The binder covers a mostly helical surface of an ATPase from Acidianus, where aromatic and aliphatic side chains lie among charged ones. The binder is a nanobody (VHH), and both chains are numbered sequentially, without an antibody numbering scheme. All structures and binding outcomes here are computed, and none is measured.

Target sequence: MTKVIKRDDSEEDLIYEKIVVSVLKTGASVEIARKIAFIVIGKIYSDGKDKISARELTSLILQQLKKENEEWYRRWIAFDKIAKKRETEKEIQ

Starting nanobody: QVQLQESGGGLVQAGGSLRLSCAASGRTSGILIIGWFRQAPGTEREFVAAIEWSGGSTYYADSVKGRFTISIDKAKNTVYLQMNSLKPEDTAVYYCAALVSVGSRLNDDYWGQGTQVTVSS

Co-folded model of the target and the binder:
């Protein structure tokens, strides 16, 4: 079972539905959110990783989201900056 | 526990067609999404197509839209990938993968062993 290592070093399970919800918050459709979640989880498991950082997970999600719609990508970046005081675009470079 | 077995790979000339099958067995009732990834030598495994087990919604990589069709026969627990208008760049090992969930958590992605598709020019 792959774990997500959060910024405070706590761990939680890699959860498909959590990825789906995160994408939905940008305004993307359920269909797009499910597609992205499947792709991202598949890539993580194909690499054989037991753990992935929240930063790396976010990077994988945002790579796919940007391909689908740049406005949804920008909404995620904006939410993190405004609501979380987080420079997500710099962190995933 | 879910087991996936791919079949249907082979050698085909450019412009030709192949149909891949992925037979799922074991505890298949928990499958959420099942689909295909592929990997050419020296590359990362990339997404090809997927289908939702219960709702039937389909998803495709841009590189295969209009040429490949994914479908499911739930009575046989089998997913098919019909590949038409094949190109040399479609040459890869094709892997079947399933996302299986128990409650609100995913246990693991399940992978088959892969089936080789070779498209000659």
């Amino acid at each position: 079972m792959t774990k997500v290592i959060k910024r405070d070093d706590s761990e939680e399970d890699l959860i498909y539905e959590k990825i789906v919800v995160s994408v939905l918050k940008t305004g993307a459709s359920v269909e797009i959110a499910r597609k992205i979640a499947f792709i991202v989880i598949g890539k993580i498991y194909s690499d054989g990783k037991d753990k992935i950082s929240a930063r790396e997970l976010t990077s994988l999600i945002l790579q796919q989201l940007k391909k689908e719609n740049e406005e949804w990508y920008r909404r995620w970046i904006a939410f993190d900056k405004i609501a979380k005081k987080r420079e997500t675009e710099k962190e995933i470079q | 526990q879910v087991q996936l077995q791919e079949s249907g790979g082979g050698l085909v000339q450019a412009g030709g067609s192949l149909r891949l099958s992925c037979a799922a067995s074991g505890r298949t009732s928990g499958i959420l999404i099942i689909g295909w990834f592929r990997q050419a030598p020296g590359t990362e495994r990339e997404f090809v197509a997927a289908i939702e087990w219960s709702g039937g919604s389909t998803y495709y990589a841009d590189s295969v839209k209009g040429r490949f069709t994914i479908s499911i026969d739930k009575a046989k627990n089998t997913v098919y990938l019909q590949m038409n208008s094949l190109k040399p760049e479609d040459t890869a090992v094709y892997y079947c993968a399933a996302l299986v969930s128990v409650g609100s958590r995913l246990n693991d992605d399940y992978w088959g062993q892969g089936t080789q598709v070779t498209v000659s020019s």

At the start, binder residues Ile33, Phe37, Phe47, Ala50 and Leu99 surround target Phe38, while binder Glu52 and Glu44 form salt bridges with target Arg34 and Lys43, respectively. Each mutant is made from the running best, initially this nanobody, and compared with it. Its substitutions are carried forward only if it becomes the running best.

Gly35Ala, in CDR1, is predicted to impair binding severely. The glycine just grazes target Phe38, and with alanine the nanobody can no longer be placed confidently on the target. There may be no room here even for a methyl group.

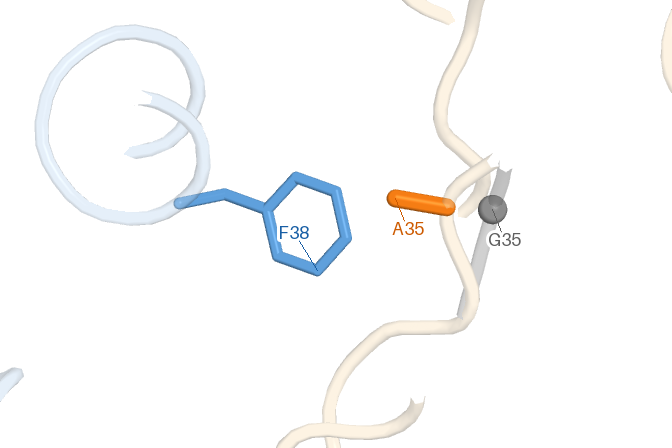
Gly35Ala is overlaid on the earlier pose, with the old residue in gray, the new side chain in orange and target Phe38 in blue. Each close-up shows one of several predicted models, with close polar atoms joined by dashes; the description keeps to bonds found in a majority of the models.

The CDR3 mutant Leu106Tyr/Asn107Tyr underperforms in silico. Both original residues brush target Met1, with the leucine also near target Leu14 and the asparagine near Tyr45. The mutant has no reliable pose, perhaps because two adjacent rings are hard to accommodate.

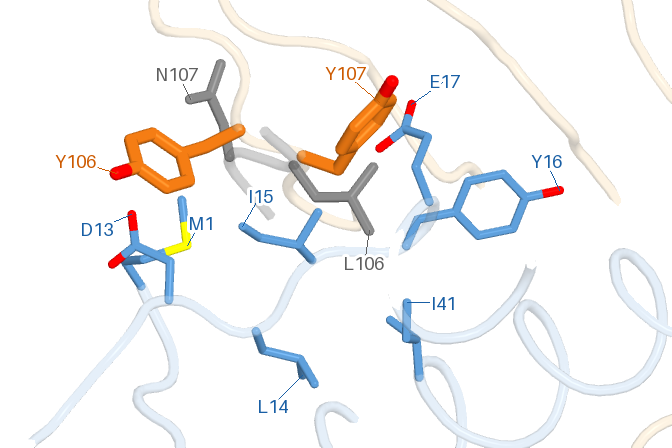
Leu106Tyr and Asn107Tyr are overlaid on the earlier pose near target Met1, Leu14 and Tyr16.

Ser57Arg in CDR2, together with Val102Pro in CDR3, is predicted to improve binding. Neither original residue has a steady partner on the target, but the arginine now lies against target Glu31 and forms a salt bridge with it. A close approach of like charges, binder Lys65 and target Lys35, also disappears. The proline makes no steady contact but could stiffen its loop, so the gain cannot be assigned to either substitution. This mutant becomes the running best.

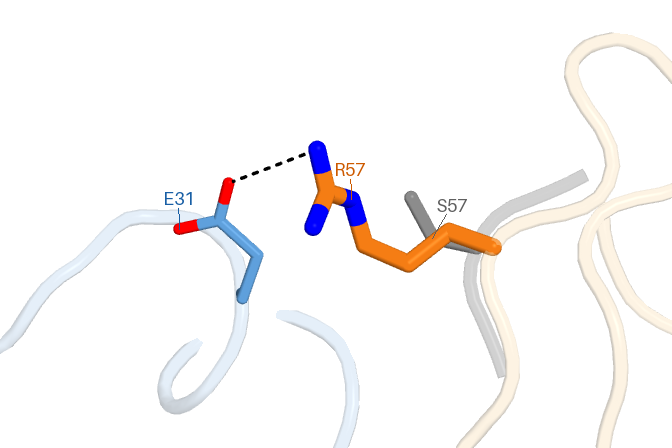
Ser57Arg is shown with target Glu31.

Glu52His, in CDR2, is predicted to weaken binding. Histidine rests against target Arg34 but gives up the glutamate's salt bridge to it, and binder Phe37 loses contact with target Ile39. A mostly neutral ring is probably a poor replacement for a carboxylate facing an arginine.

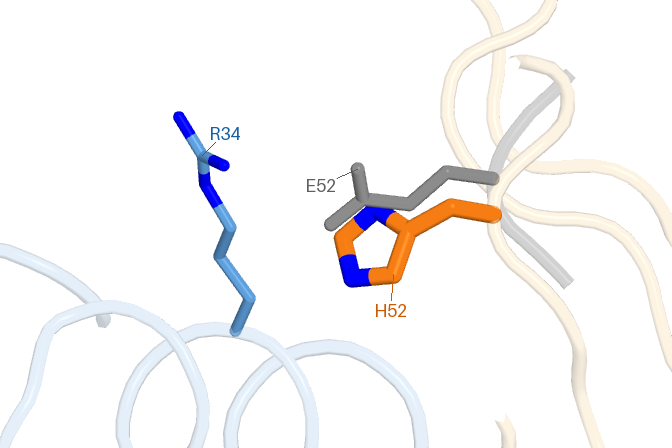
Glu52His is shown with target Arg34.

With Gly35Ser and Leu106Phe, the nanobody underperforms badly in silico. The glycine's slight contact with target Phe38 and the leucine's with target Met1 give way to an uncertain placement of the whole binder. This fits a lack of space at binder position 35, although the phenylalanine may contribute.

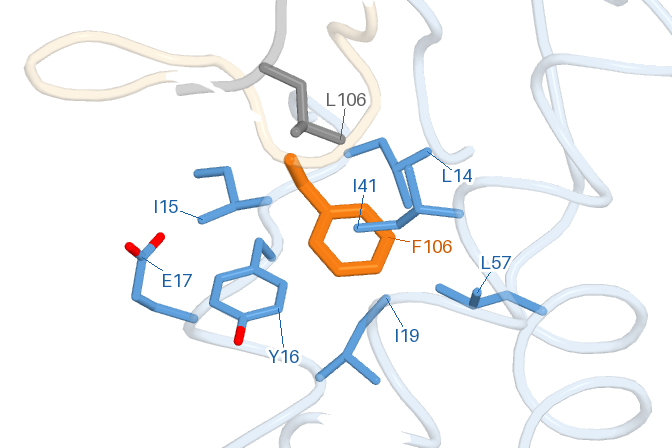
Leu106Phe is overlaid on the earlier pose near target Leu14, Tyr16 and Ile41.

Arg57Phe with the CDR3 substitution Ser101Thr leaves predicted binding about the same. Phenylalanine keeps the packing against target Glu31 without the salt bridge, and threonine loses the serine's faint contact with target Glu17. Elsewhere, binder Leu106 gains a backbone hydrogen bond to target Tyr45, while binder Phe37 parts from target Ile39. Either these changes offset one another, or packing matters more than charge at position 57.

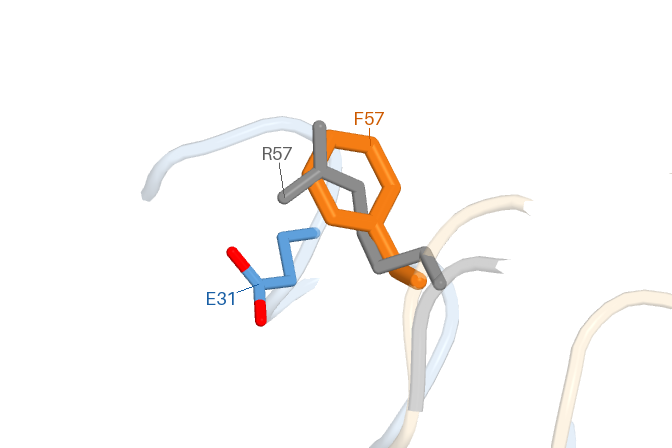
Arg57Phe appears beside target Glu31.

Asp108Leu, in CDR3, performs on a par with the running best in silico. The aspartate's hydrogen bond to the backbone of target Met1 is exchanged for nonpolar contact with target Ile41 and Tyr45, and binder Leu106 settles against target Tyr16. The trade appears even, and the aspartate stays.

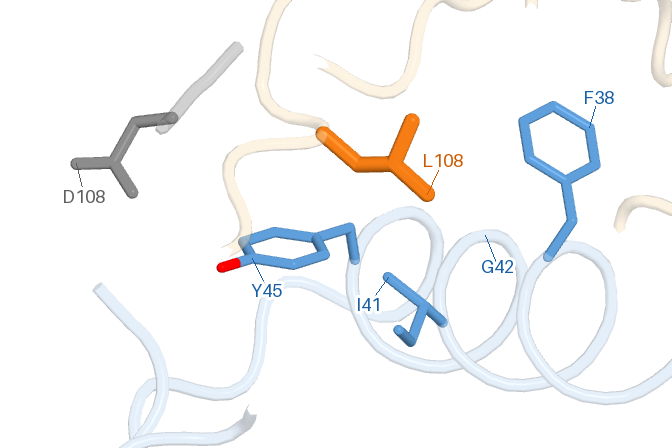
Asp108Leu is shown near target Ile41 and Tyr45, with the old binder overlaid on the new pose.

Gly35Arg is predicted to weaken binding greatly. A long, charged side chain replaces the glycine at the edge of target Phe38, and no dependable pose emerges. Alanine, serine and arginine have now all accompanied large losses, which suggests that the packing around this ring depends on the absence of a side chain here.

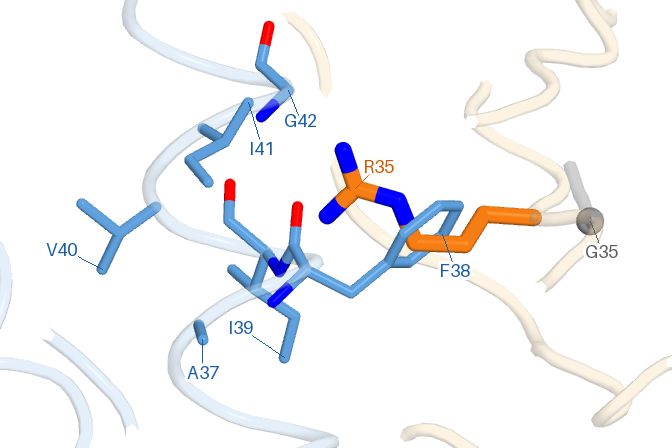
Gly35Arg is overlaid on the earlier pose near target Phe38, Ile41 and Gly42.

Asp109Leu, in CDR3, is predicted to strengthen binding greatly. Although the aspartate touches target Gly42 and Tyr45 in the starting complex, it has no steady contact in the running best. Leucine nestles against target Ile41 and Tyr45. These lie one helical turn apart and form a hydrophobic patch, which leucine can presumably cover without the cost of burying a charge. The mutant becomes the running best.

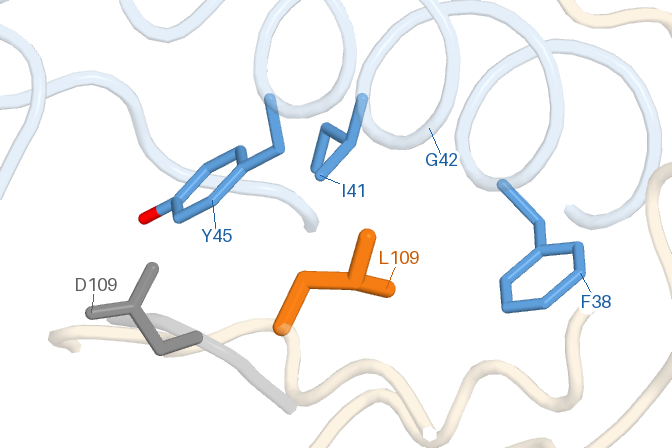
Asp109Leu is shown near target Ile41 and Tyr45, with the old binder overlaid on the new pose.

Pairing Arg105Tyr with Asp108Leu in CDR3 makes little difference to predicted binding. Like the arginine, tyrosine only skims target Ile15, and it also brushes Glu17. At binder position 108, a marginal contact with target Tyr45 is replaced by packing against target Met1, so this leucine does not join the hydrophobic patch.

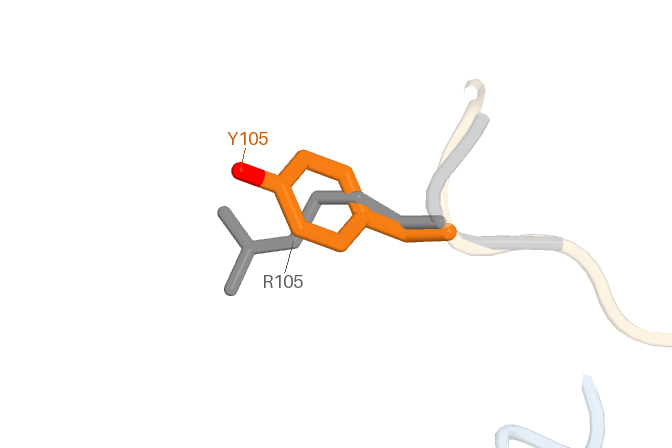
Arg105Tyr is shown with no target residue close enough to draw.

The Arg105Tyr/Leu106Asp mutant roughly matches the running best in silico. Tyrosine loses the arginine's slight contact with target Ile15. The leucine lies against target Asp13, whereas its replacement only grazes target Met1. Neither lost contact seems to contribute much.

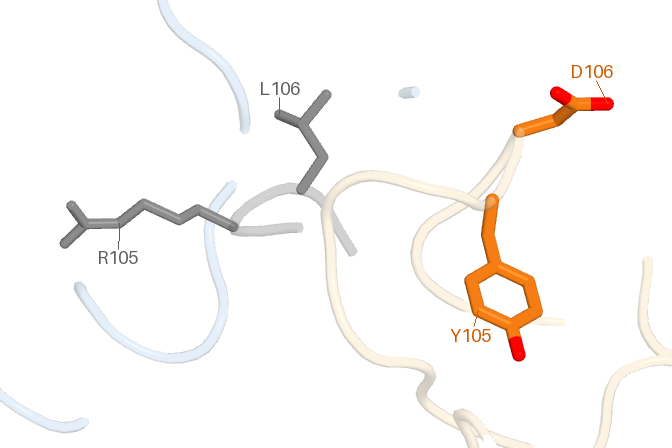
Arg105Tyr and Leu106Asp are shown with the old binder overlaid on the new pose and no target residue in range.

Leu106Asp combined with Asp108Leu outperforms the running best in silico. Binder position 106 again leaves target Asp13 for a light touch on Met1. This time binder Leu108 fits against target Leu14, Ile41 and Tyr45 and makes a backbone hydrogen bond to that tyrosine, which the aspartate had scarcely reached. Binder Asn107 also comes to rest on target Tyr45. Each substitution was neutral alongside Arg105Tyr, so the benefit seems to depend on context: moving the charge along the loop may let the leucine turn toward the patch. Both are carried into the new running best.

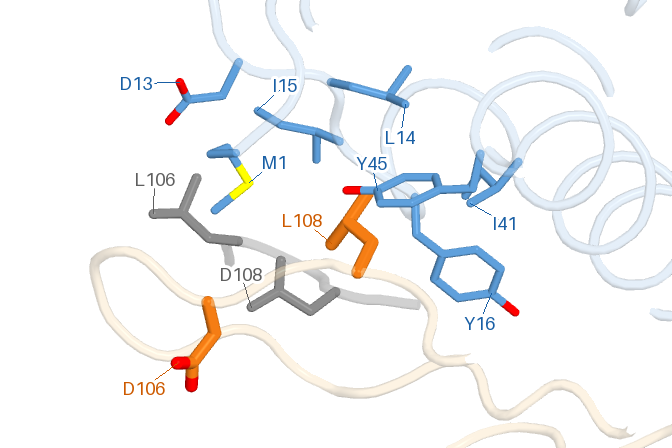
Leu106Asp and Asp108Leu are shown with target Met1, Asp13, Leu14, Ile41 and Tyr45.

Leu32Ile in CDR1 with Leu99Pro in CDR3 is predicted to impair binding sharply. Binder residue 32 shifts from target Tyr16 to Glu17, and the proline keeps target Tyr16 and Phe38 but falls short of Ile41. Binder Leu108 also loses target Ile41, Asn107 loses target Tyr45, and Tyr60 loses its backbone hydrogen bond to target Lys35. New packing by binder Glu52 and Pro102 does not compensate. Proline may reshape the base of CDR3, though its effect is not isolated.

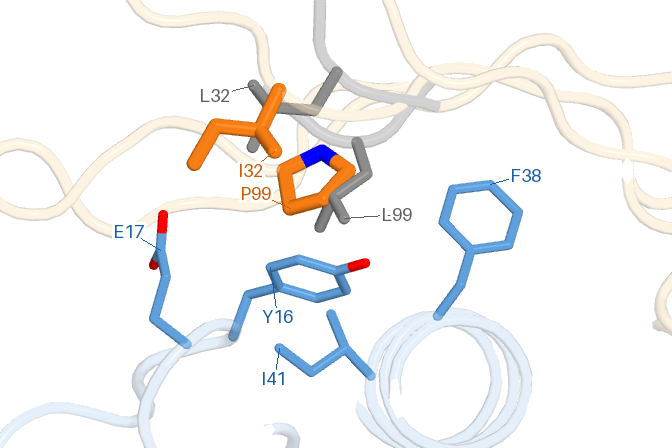
Leu32Ile and Leu99Pro appear with target Tyr16, Glu17, Phe38 and Ile41.

The Leu99Trp/Leu109Asp mutant underperforms by a wide margin in silico. Between them, the two leucines cover target Tyr16, Phe38, Ile41 and Tyr45, and after their replacement the binder's position is uncertain. Aspartate undoes an earlier gain by returning a charge to the hydrophobic patch, and tryptophan may be too large for its site.

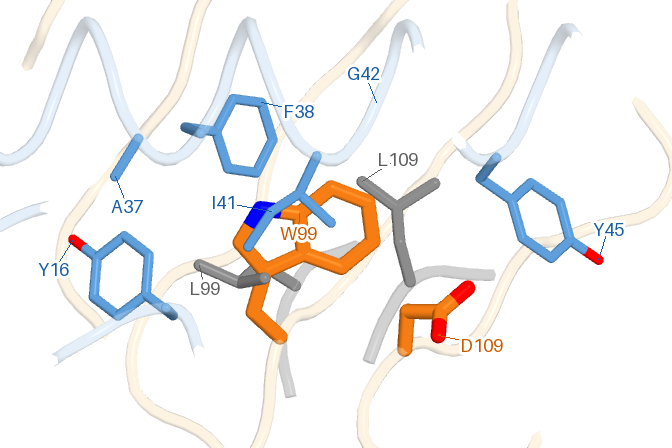
Leu99Trp and Leu109Asp are shown with target Tyr16, Phe38, Ile41 and Tyr45.

Ile33Tyr, in CDR1, is predicted to weaken binding. Tyrosine retains the isoleucine's contacts with target Tyr16 and Phe38, adds packing against target Arg34, and forms hydrogen bonds to Tyr16 and Arg34. The contacts alone do not explain the loss, though crowding or burial of the hydroxyl could cost more than the new bonds return.

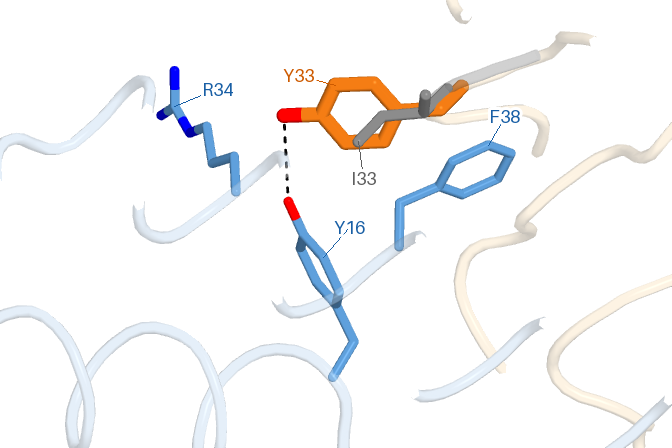
Ile33Tyr is shown among target Tyr16, Arg34 and Phe38.

Together, Asn107Tyr and Leu109Met are predicted to impair binding. The new tyrosine lies against target Ile15 and has a backbone hydrogen bond to target Tyr45 in place of the asparagine's packing there. Methionine keeps the leucine's partners, target Ile41 and Tyr45, and also reaches Phe38. The loss might reflect poorer coverage of target Tyr45 or the cost of ordering a flexible methionine.

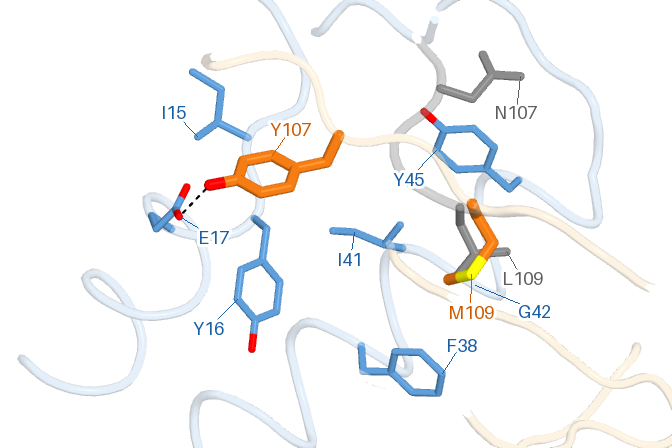
Asn107Tyr and Leu109Met appear with target Ile15, Phe38, Ile41 and Tyr45.

A mutant carrying Pro102Glu and Leu108Val underperforms in silico. Glutamate loses the proline's slight contact with target Met1. Valine only brushes target Met1 and Tyr45, and is apparently too short to fill the leucine's place against target Leu14, Ile41 and Tyr45. Binder Asn107 also leaves that tyrosine, while binder Asp106 moves against target Met1 and close to the like charge of target Asp13. Either substitution could drive the rearrangement.

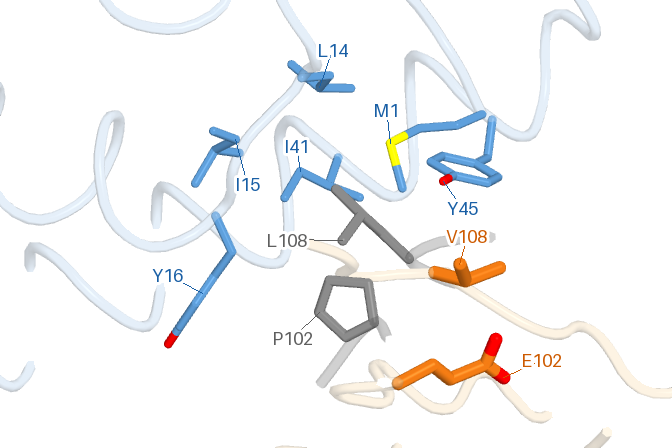
Pro102Glu and Leu108Val are shown with target Met1, Leu14, Ile41 and Tyr45.

On its own, Leu108Glu is predicted to weaken binding. The leucine's packing and backbone hydrogen bond give way to glancing contacts with target Met1 and Tyr45. Binder Asn107 moves from target Tyr45 to Tyr16, which binder Ile33 no longer contacts. This single substitution supports a preference for a nonpolar side chain at position 108 in this version of the loop.

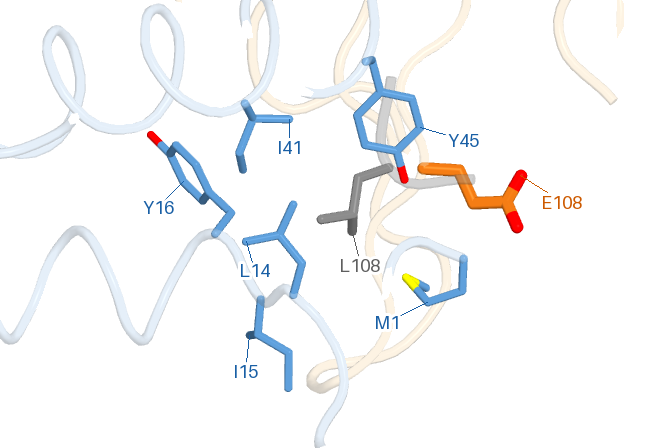
Leu108Glu appears with target Met1, Leu14, Tyr16, Ile41 and Tyr45.

Ala50Ser in CDR2 with Leu108Lys is predicted to impair binding severely. The alanine sits against target Phe38 and the leucine against target Leu14, Ile41 and Tyr45, whereas the mutant finds no well-defined pose. Both substitutions put polar groups into hydrophobic contacts, a plausible cause, but their shares cannot be separated.

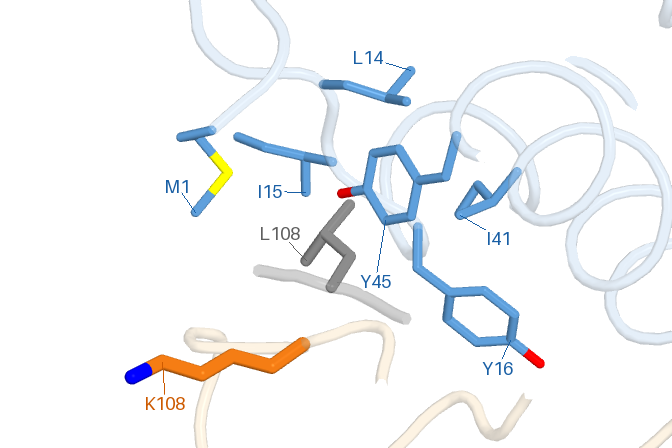
Leu108Lys is overlaid in close-up with target Leu14, Ile41 and Tyr45.

The best design overall carries Ser57Arg, Val102Pro, Leu106Asp, Asp108Leu and Asp109Leu. It far outperforms the starting nanobody in silico, and its interface is predicted with confidence.

Final nanobody: QVQLQESGGGLVQAGGSLRLSCAASGRTSGILIIGWFRQAPGTEREFVAAIEWSGGRTYYADSVKGRFTISIDKAKNTVYLQMNSLKPEDTAVYYCAALVSPGSRDNLLYWGQGTQVTVSS

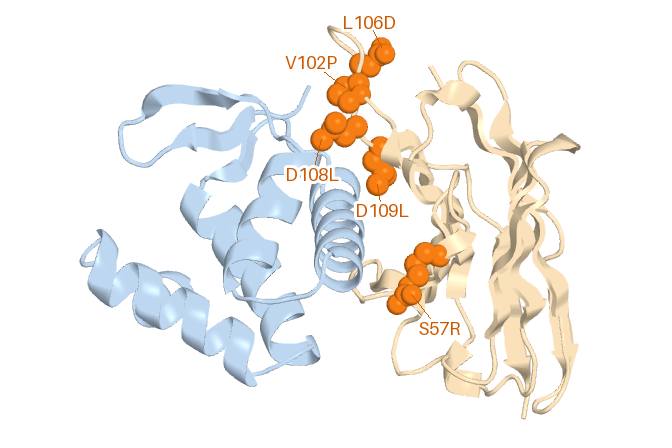
The final complex is shown with the target in pale blue, the binder in pale orange and the side chains that differ from the start as orange spheres.

The predictions favor a binder that fits closely around target Phe38 and extends its nonpolar surface over target Ile41 and Tyr45. Binder Ile33, Phe37, Phe47, Ala50 and Leu99 enclose the phenylalanine, with Gly35 apparently leaving it room, while binder Leu32, Ile33 and Leu99 meet target Tyr16. Leucine is the favored side chain among those tried at binder positions 108 and 109, where it covers the hydrophobic patch, and binder Asn107 and framework Trp111 add contact with target Tyr45.

At the polar edge, the predictions favor an acidic residue at binder position 52, opposite target Arg34. A large side chain at position 57 can lie against target Glu31, but its charge seems less important, and that salt bridge is absent from the final complex. Binder positions 101, 105 and 106 appear more tolerant. The changes to avoid are a side chain at position 35, tyrosine at 33, and charge at 108 or 109. On the weaker evidence of paired substitutions, the predictions also disfavor proline or tryptophan at 99, tyrosine at 107, serine at 50 and a shorter side chain at 108.